Designing a minibinder for a bacterial IFT52 GIFT domain-containing protein

Target sequence: MPRKIKIAWDISHLEFTIEDHYYFSILKSEIKRSGAVVKEVDSLKDIIKYDVAVLNYPEKPFTRMEAKLINRYIEGGNKVIITGYYNNEDRIADRINTLSRDFGLSLNKDQIRDKLNNEDGDQLLVVTSRVSSYNDSVSRVFLPCAASVSIKGTRVTPIILREKSRYSRRETVIAAEVKVGEGVFILLGTCVFWDNFAIRKYDNLRFSLNLLLG

Starting binder sequence: MDLAKISSRLIYIFLKFFFKYLRIKFKKNGGSDKELNKVKKYVVDNFNEGMDLESLIEIIEKLIEKSKEDKVVKKVLDKVVFKLKKIKENE

This is the structural model for those sequences.
Amino acid sequence: MPRKIKIAWDISHLEFTIEDHYYFSILKSEIKRSGAVVKEVDSLKDIIKYDVAVLNYPEKPFTRMEAKLINRYIEGGNKVIITGYYNNEDRIADRINTLSRDFGLSLNKDQIRDKLNNEDGDQLLVVTSRVSSYNDSVSRVFLPCAASVSIKGTRVTPIILREKSRYSRRETVIAAEVKVGEGVFILLGTCVFWDNFAIRKYDNLRFSLNLLLG
Amino acid sequence: MDLAKISSRLIYIFLKFFFKYLRIKFKKNGGSDKELNKVKKYVVDNFNEGMDLESLIEIIEKLIEKSKEDKVVKKVLDKVVFKLKKIKENE
Repeated sequence: MPRKIKIAWDISHLEFTIEDHYYFSILKSEIKRSGAVVKEVDSLKDIIKYDVAVLNYPEKPFTRMEAKLINRYIEGGNKVIITGYYNNEDRIADRINTLSRDFGLSLNKDQIRDKLNNEDGDQLLVVTSRVSSYNDSVSRVFLPCAASVSIKGTRVTPIILREKSRYSRRETVIAAEVKVGEGVFILLGTCVFWDNFAIRKYDNLRFSLNLLLG
Repeated sequence: MDLAKISSRLIYIFLKFFFKYLRIKFKKNGGSDKELNKVKKYVVDNFNEGMDLESLIEIIEKLIEKSKEDKVVKKVLDKVVFKLKKIKENE
């Protein structure tokens, strides 16, 4: 059996907990079925024992010490995944950006809408095929209630773009990554794509596992 | 968040954030996960698709009345109702 991937799920910044059966039982079960381990950490100092750190909707700002720790963690070949939400709800963009700006990424305070590529006729229930990384066996993903991601600098690569719009030439980035030393920092504009209500829609489960394990 | 015109799919997404807020409030007030799970079950059992924020407030107010012997639950739910009413006023 290949080496077990160890995932730290942070709870020190008022994040959603992986232990919430109503919302994460499917993701948790599928992580274990894939041979990986996920454990909660209540201090970012503890992520150093793990290959991947997940910051799933962090509602507290990051201190400069925490940002430096995260930067060193990534430089050493590890992965950080951070998820937000639209409309700066709970000031989520403000909180995330205390960290993400160090990596040339920021979460905007907008609401991504798609009149044509959505579920149930609801423009906030965005669906897209434009997944350029972590896309093994992934055709389309469901990304409800997302904010866009701003990219600064040349090291940053979009992971997910909204479908092309006839009304604007600008690309709408929903997720992006940046390589930092030997590792990666990943920002997604929504935190709802991998909860129980979304994870079985389209290719969300496969995308989520590719994100965590790839 | 405009809860007055939420699709059925968005109702369950809203409840995710609502239950996170509840968990934070229970934790701050010495409440247990068992108490939280009872409240979650009551809300899930009574909050149907097509219902709005006012209906959620009414469900919680009913639960407060049924929980007057449990000071932690009542204290938390009173704070929750206050917040939901402020959100409704701003819509």

All structures and outcomes described here were computed, and none was confirmed by experiment.

1. The first design put glutamate in place of both Arg9 and Leu10 in the binder's first helix. Arg9 had formed a salt bridge with target Glu119 and lain against Leu125 and Lys201, while Leu10 had grazed target Asp122, Leu125 and Cys145. Relative to the parent sequence, here the starting binder, this design was predicted to bind far worse. It could not be placed reliably on the target, perhaps because Glu119 and Asp122 repelled the new negative charges.

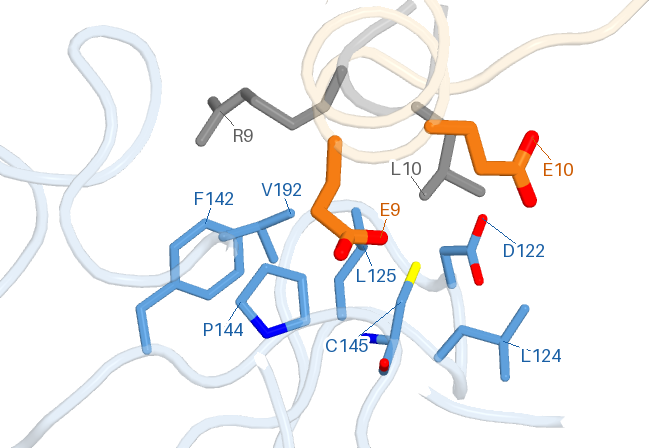
Glutamates at binder positions 9 and 10, laid onto the parent's pose near target Asp122 and Leu125, with old side chains gray, new ones orange and target residues blue. Here and below, any dashes link polar atoms that lie close in one sampled model; the text goes by what most predictions agree on, which may be fewer bonds.

2. Tyrosine went in place of binder Phe19, and arginine in place of Lys20 and Lys40. Phe19 had rested on target Tyr23. Lys20 had paired with target Glu59, hydrogen-bonded to the Leu14 backbone and touched Glu15 and Phe16; Lys40, in the second helix, had paired with target Asp20 and touched Tyr22. The changes were expected to leave the binder much less able to bind. No dependable pose emerged, although every charge was conserved, suggesting that side-chain shape also mattered.

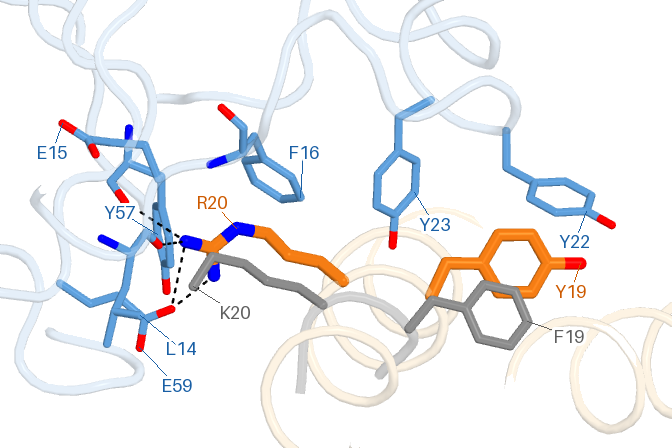
Arginine at binder position 20 and tyrosine at 19, with target Glu59, Phe16 and Tyr23.

3. This design had only glutamate in place of binder Lys40, the partner of target Asp20. Compared with the parent sequence, it was predicted to reduce affinity. Its pose was uncertain, but the charge reversal had presumably turned attraction to Asp20 into repulsion.

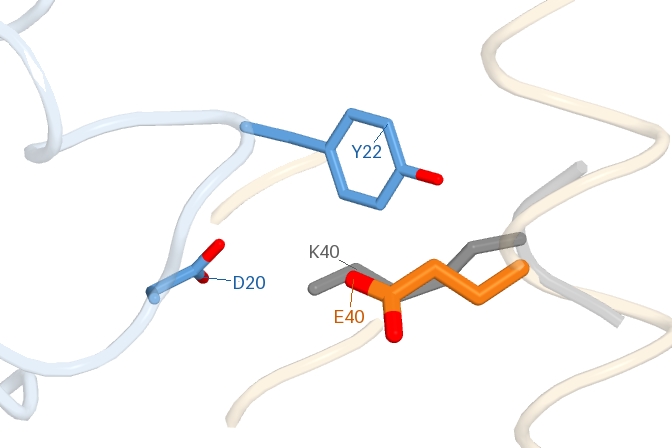
Glutamate at binder position 40, with target Asp20 and Tyr22.

4. Next came phenylalanine in place of binder Leu15, which had only brushed target Tyr23, and arginine in place of Lys20, the partner of target Glu59. Predicted binding deteriorated sharply, and the complex was poorly defined. Arg20 was shared with design 2, hinting that its broad tip suited the site less well than lysine's compact amine, though it was never tested alone.

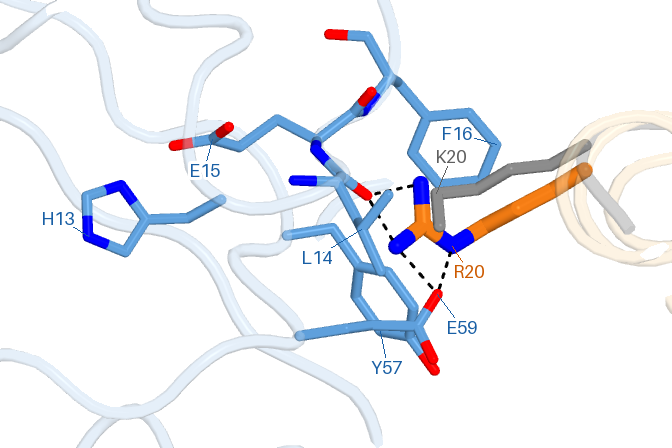
Arginine at binder position 20, with target Leu14, Glu15, Phe16 and Glu59.

5. Methionine went in place of binder Lys16. The lysine had lain among target Phe16, Tyr23 and Phe24, forming a salt bridge with Asp195 and a hydrogen bond to the Cys191 backbone. Relative to the parent sequence, this design was predicted to bind better, and it became the new parent. Met16 gave up those polar bonds but kept the aromatic contacts and a backbone hydrogen bond to Tyr23, and it reached target Val192. Binder Ile24 also met target Leu14. A flexible, uncharged chain likely suited this largely hydrophobic pocket because burying a charge is costly.

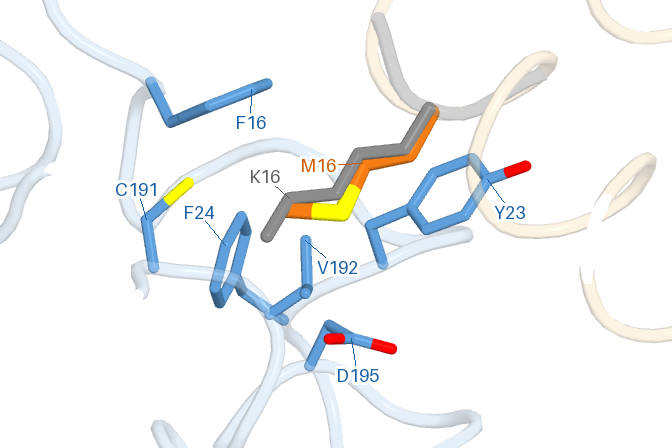
Methionine at binder position 16, among target Phe16, Tyr23, Phe24, Val192 and Asp195.

6. The binder received serine in place of Ile6, threonine in place of Phe17 and glutamate in place of Val44. Ile6, in a loop, had lacked a steady contact; Phe17 had nestled against target Phe16, Tyr57, Tyr85 and Val192, and Val44 against target Tyr22. This variant was expected to be far less able to bind. It had no trustworthy pose. Losing a large ring from an aromatic cluster was a plausible cause, as was placing a charge against Tyr22.

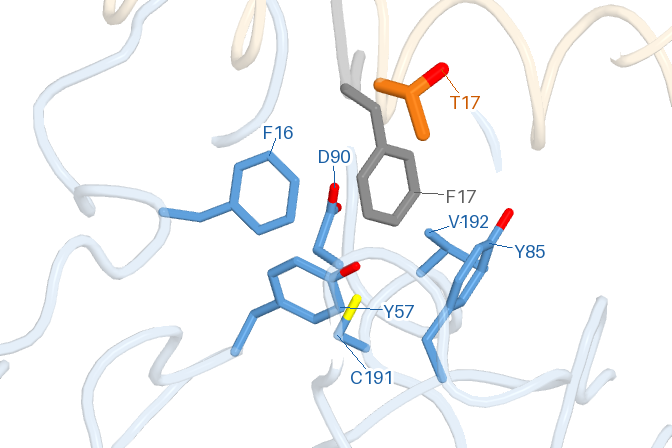
Threonine at binder position 17, with target Phe16, Tyr57, Tyr85 and Val192.

7. This design had asparagine in place of binder Ile6, leucine in place of Arg23 and arginine in place of Lys40. Ile6 had made no lasting contact, Arg23 had touched target Thr17, and Lys40 had paired with target Asp20. Together the changes were predicted to reduce affinity greatly, and the binder's placement was unresolved. Arg40 recurred from design 2, so positive charge alone may not have sufficed there, but the other changes could equally have been responsible.

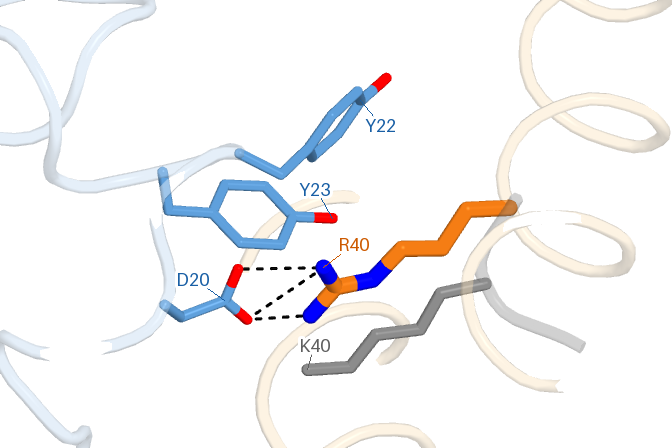
Arginine at binder position 40, with target Asp20, Tyr22 and Tyr23.

8. Asparagine went in place of binder Tyr12, which had touched target Phe197 and made a backbone hydrogen bond to Tyr23. Tryptophan went in place of Met16, in the pocket beside target Phe24. Modelled binding deteriorated badly, with no reliable arrangement of the chains. The rigid indole may have been too bulky for a pocket that accepted slender side chains.

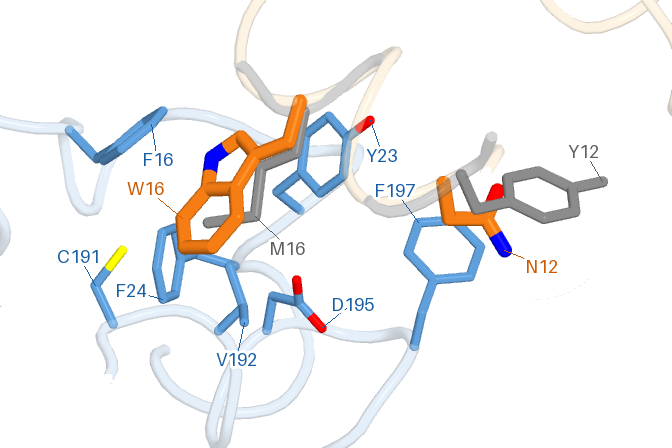
Tryptophan at binder position 16 and asparagine at 12, with target Tyr23, Phe24 and Phe197.

9. The binder took valine in place of Tyr12, arginine in place of Met16 and leucine in place of Lys20. The old residues had engaged target Phe197, the Phe24 pocket and Glu59, respectively. Relative to the parent sequence, this design was computed to bind far worse. Its pose was doubtful, but the chemistry offered two suspects: arginine returned a charge to the hydrophobic pocket, and leucine could not pair with Glu59.

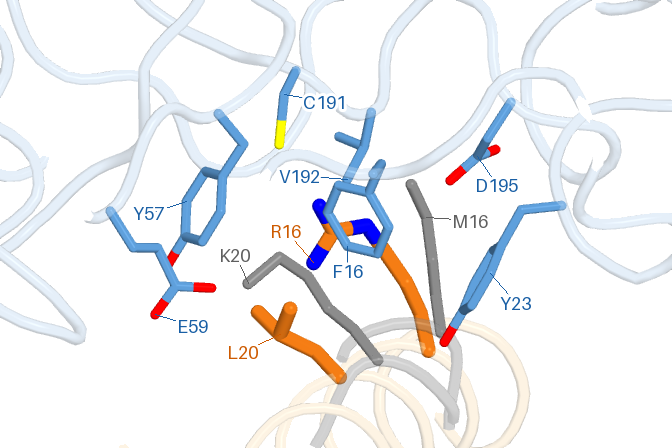
Arginine at binder position 16 and leucine at 20, with target Phe16, Tyr23, Glu59 and Asp195.

10. This design put tryptophan in place of binder Arg9, isoleucine in place of Phe17 and tyrosine in place of Phe19. Arg9 had by then lain against target Phe142 and Phe197, hydrogen-bonding to the latter's backbone. Phe17 had occupied the cluster around target Tyr57, and Phe19 had touched target Tyr22 and Tyr23. The variant was expected to be much less able to bind, and no credible complex was found. As in design 6, position 17 lost its ring, though crowding at 9 or the hydroxyl at 19 could also have contributed.

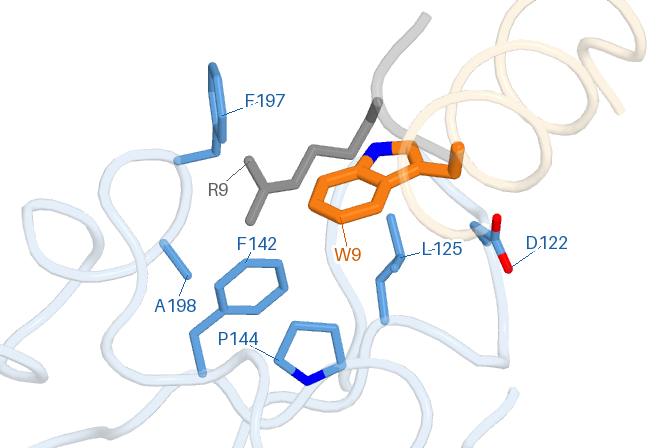
Tryptophan at binder position 9, with target Leu125, Phe142 and Phe197.

11. The sole change was glutamine in place of binder Lys40, which had paired with target Asp20 and touched Tyr22. Compared with the parent sequence, it was predicted to reduce affinity. Gln40 still touched Tyr22 and hydrogen-bonded to Asp20, but binder Phe19 lost contact with Tyr22. A neutral hydrogen bond was apparently an inadequate substitute for the salt bridge.

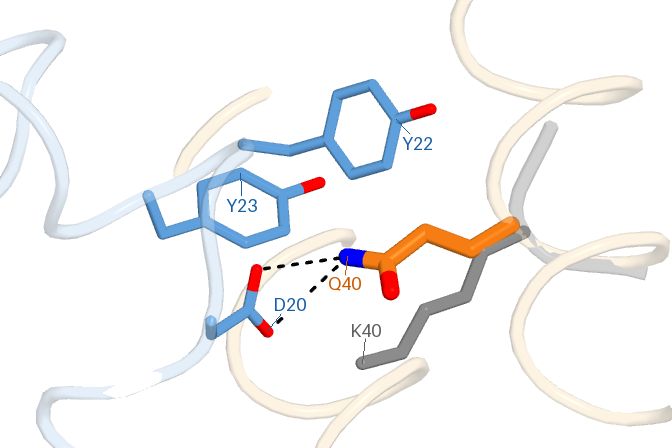
Glutamine at binder position 40, with target Asp20 and Tyr22.

12. Arginine went in place of binder Leu10, which had rested on target Leu125, and asparagine in place of Tyr12, the neighbor of target Phe197 and Tyr23. Predicted binding improved, and both changes were carried forward. Arg10 formed a salt bridge with target Asp122, a plausible source of the gain, although neither change was isolated. Asn12 kept the Phe197 contact and the backbone hydrogen bond to Tyr23. Its acceptance here pointed to Trp16 as the likelier problem in design 8.

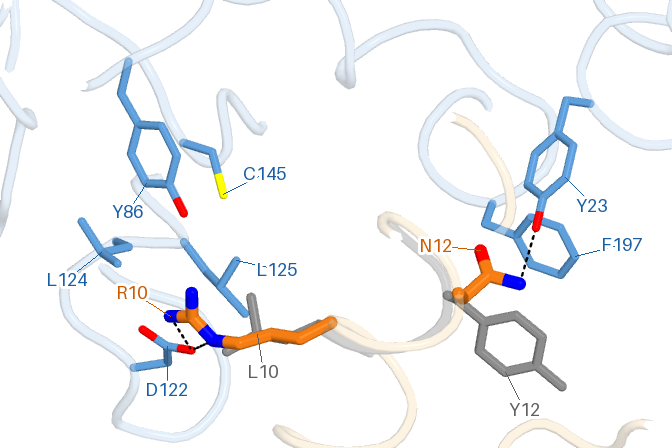
Arginine at binder position 10 and asparagine at 12, with target Asp122, Leu125, Tyr23 and Phe197.

13. The binder received lysine in place of Ile11, glutamine in place of Ile24 and glutamate in place of Lys38. Only Ile24 had steadily touched the target, at Leu14. Relative to the parent sequence, this design was predicted to bind better, and it became the parent. Gln24 hydrogen-bonded to target Glu59, and binder Arg9 gained contact with target Phe142 and Phe197. Lys11 and Glu38 made no steady contacts. The new bond may have helped, but indirect effects of the other changes could not be excluded.

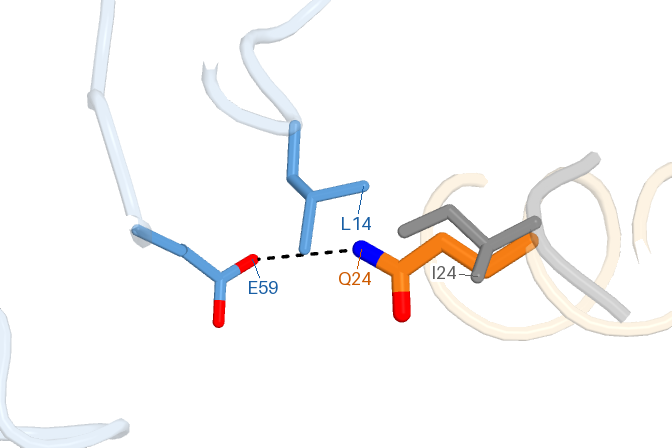
Glutamine at binder position 24, with target Leu14 and Glu59.

14. Histidine went in place of binder Arg9, which had touched target Leu125, Phe142 and Phe197, paired with Asp195 and hydrogen-bonded to the Val192 backbone. The variant was expected to be about as able to bind, and the parent sequence was retained. His9 lost those polar bonds but kept the packing and reached target Ala198, while binder Ser7 hydrogen-bonded to target Asp122. These additions may have compensated, suggesting that the salt bridge was replaceable.

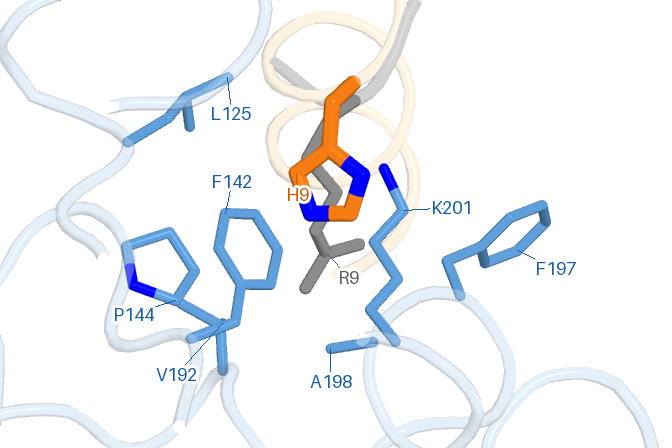
Histidine at binder position 9, with target Leu125, Phe142, Phe197 and Ala198.

15. This design had asparagine in place of both binder Arg9 and Arg10, and tryptophan in place of Phe19. Arg9 had lain against target Phe142 and Phe197, Arg10 had paired with target Asp122, and Phe19 had touched target Tyr22 and Tyr23. The changes were predicted to reduce affinity greatly. Asn9 merely skimmed Asp122 and Asn10 Leu125; Trp19 kept only Tyr23, and binder Gln24 lost its bond to Glu59. The short, neutral asparagines probably could not replace the arginines' packing and charge pairing, though Trp19 may have shared the blame.

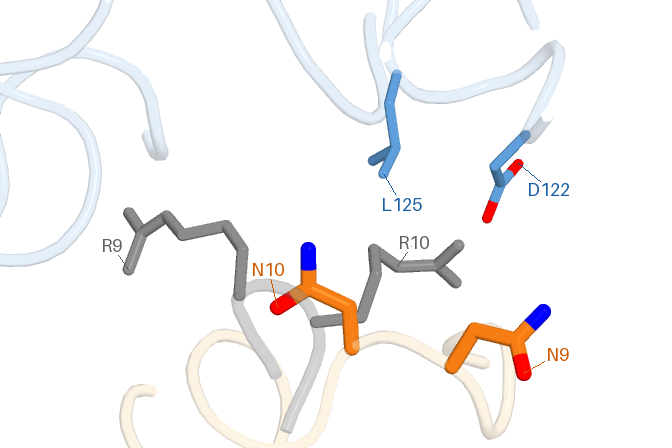
Asparagines at binder positions 9 and 10 near target Asp122 and Leu125, with the old binder laid onto the new pose.

The best overall was design 13, with a confidently modelled interface and predicted binding far better than at the start. It carried Arg10, Lys11, Asn12, Met16, Gln24 and Glu38.

Final binder sequence: MDLAKISSRRKNIFLMFFFKYLRQKFKKNGGSDKELNEVKKYVVDNFNEGMDLESLIEIIEKLIEKSKEDKVVKKVLDKVVFKLKKIKENE

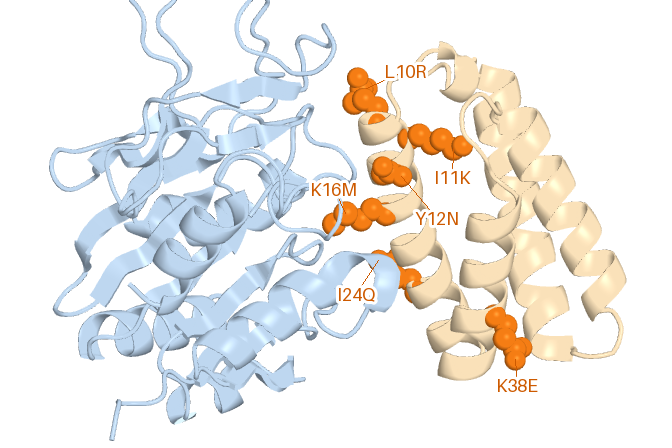
The final complex, with the target pale blue, the binder pale orange and side chains that differ from the start as orange spheres.

The predictions favored a binder whose first helix supplied a hydrophobic center: slender methionine at 16 in the pocket of target Phe16, Tyr23 and Phe24, phenylalanine at 17 against Tyr57 and Tyr85, and phenylalanine at 19 against Tyr22 and Tyr23. Binder Ile13 covered target Pro144 and Val192, but was never varied. Position 9 accepted arginine or histidine against target Phe142 and Phe197, and position 12 did not need a ring.

Around that center, the predictions favored partners for the target's acidic residues: binder Arg10 for Asp122, Lys20 and Gln24 for Glu59, and Lys40 for Asp20. The clearest thing to avoid was removing or reversing the charge at binder position 40. On weaker evidence from combined changes, the predictions also disfavored glutamate or asparagine at 9 and 10, tryptophan or arginine at 16, and replacing Phe17, Phe19 or Lys20.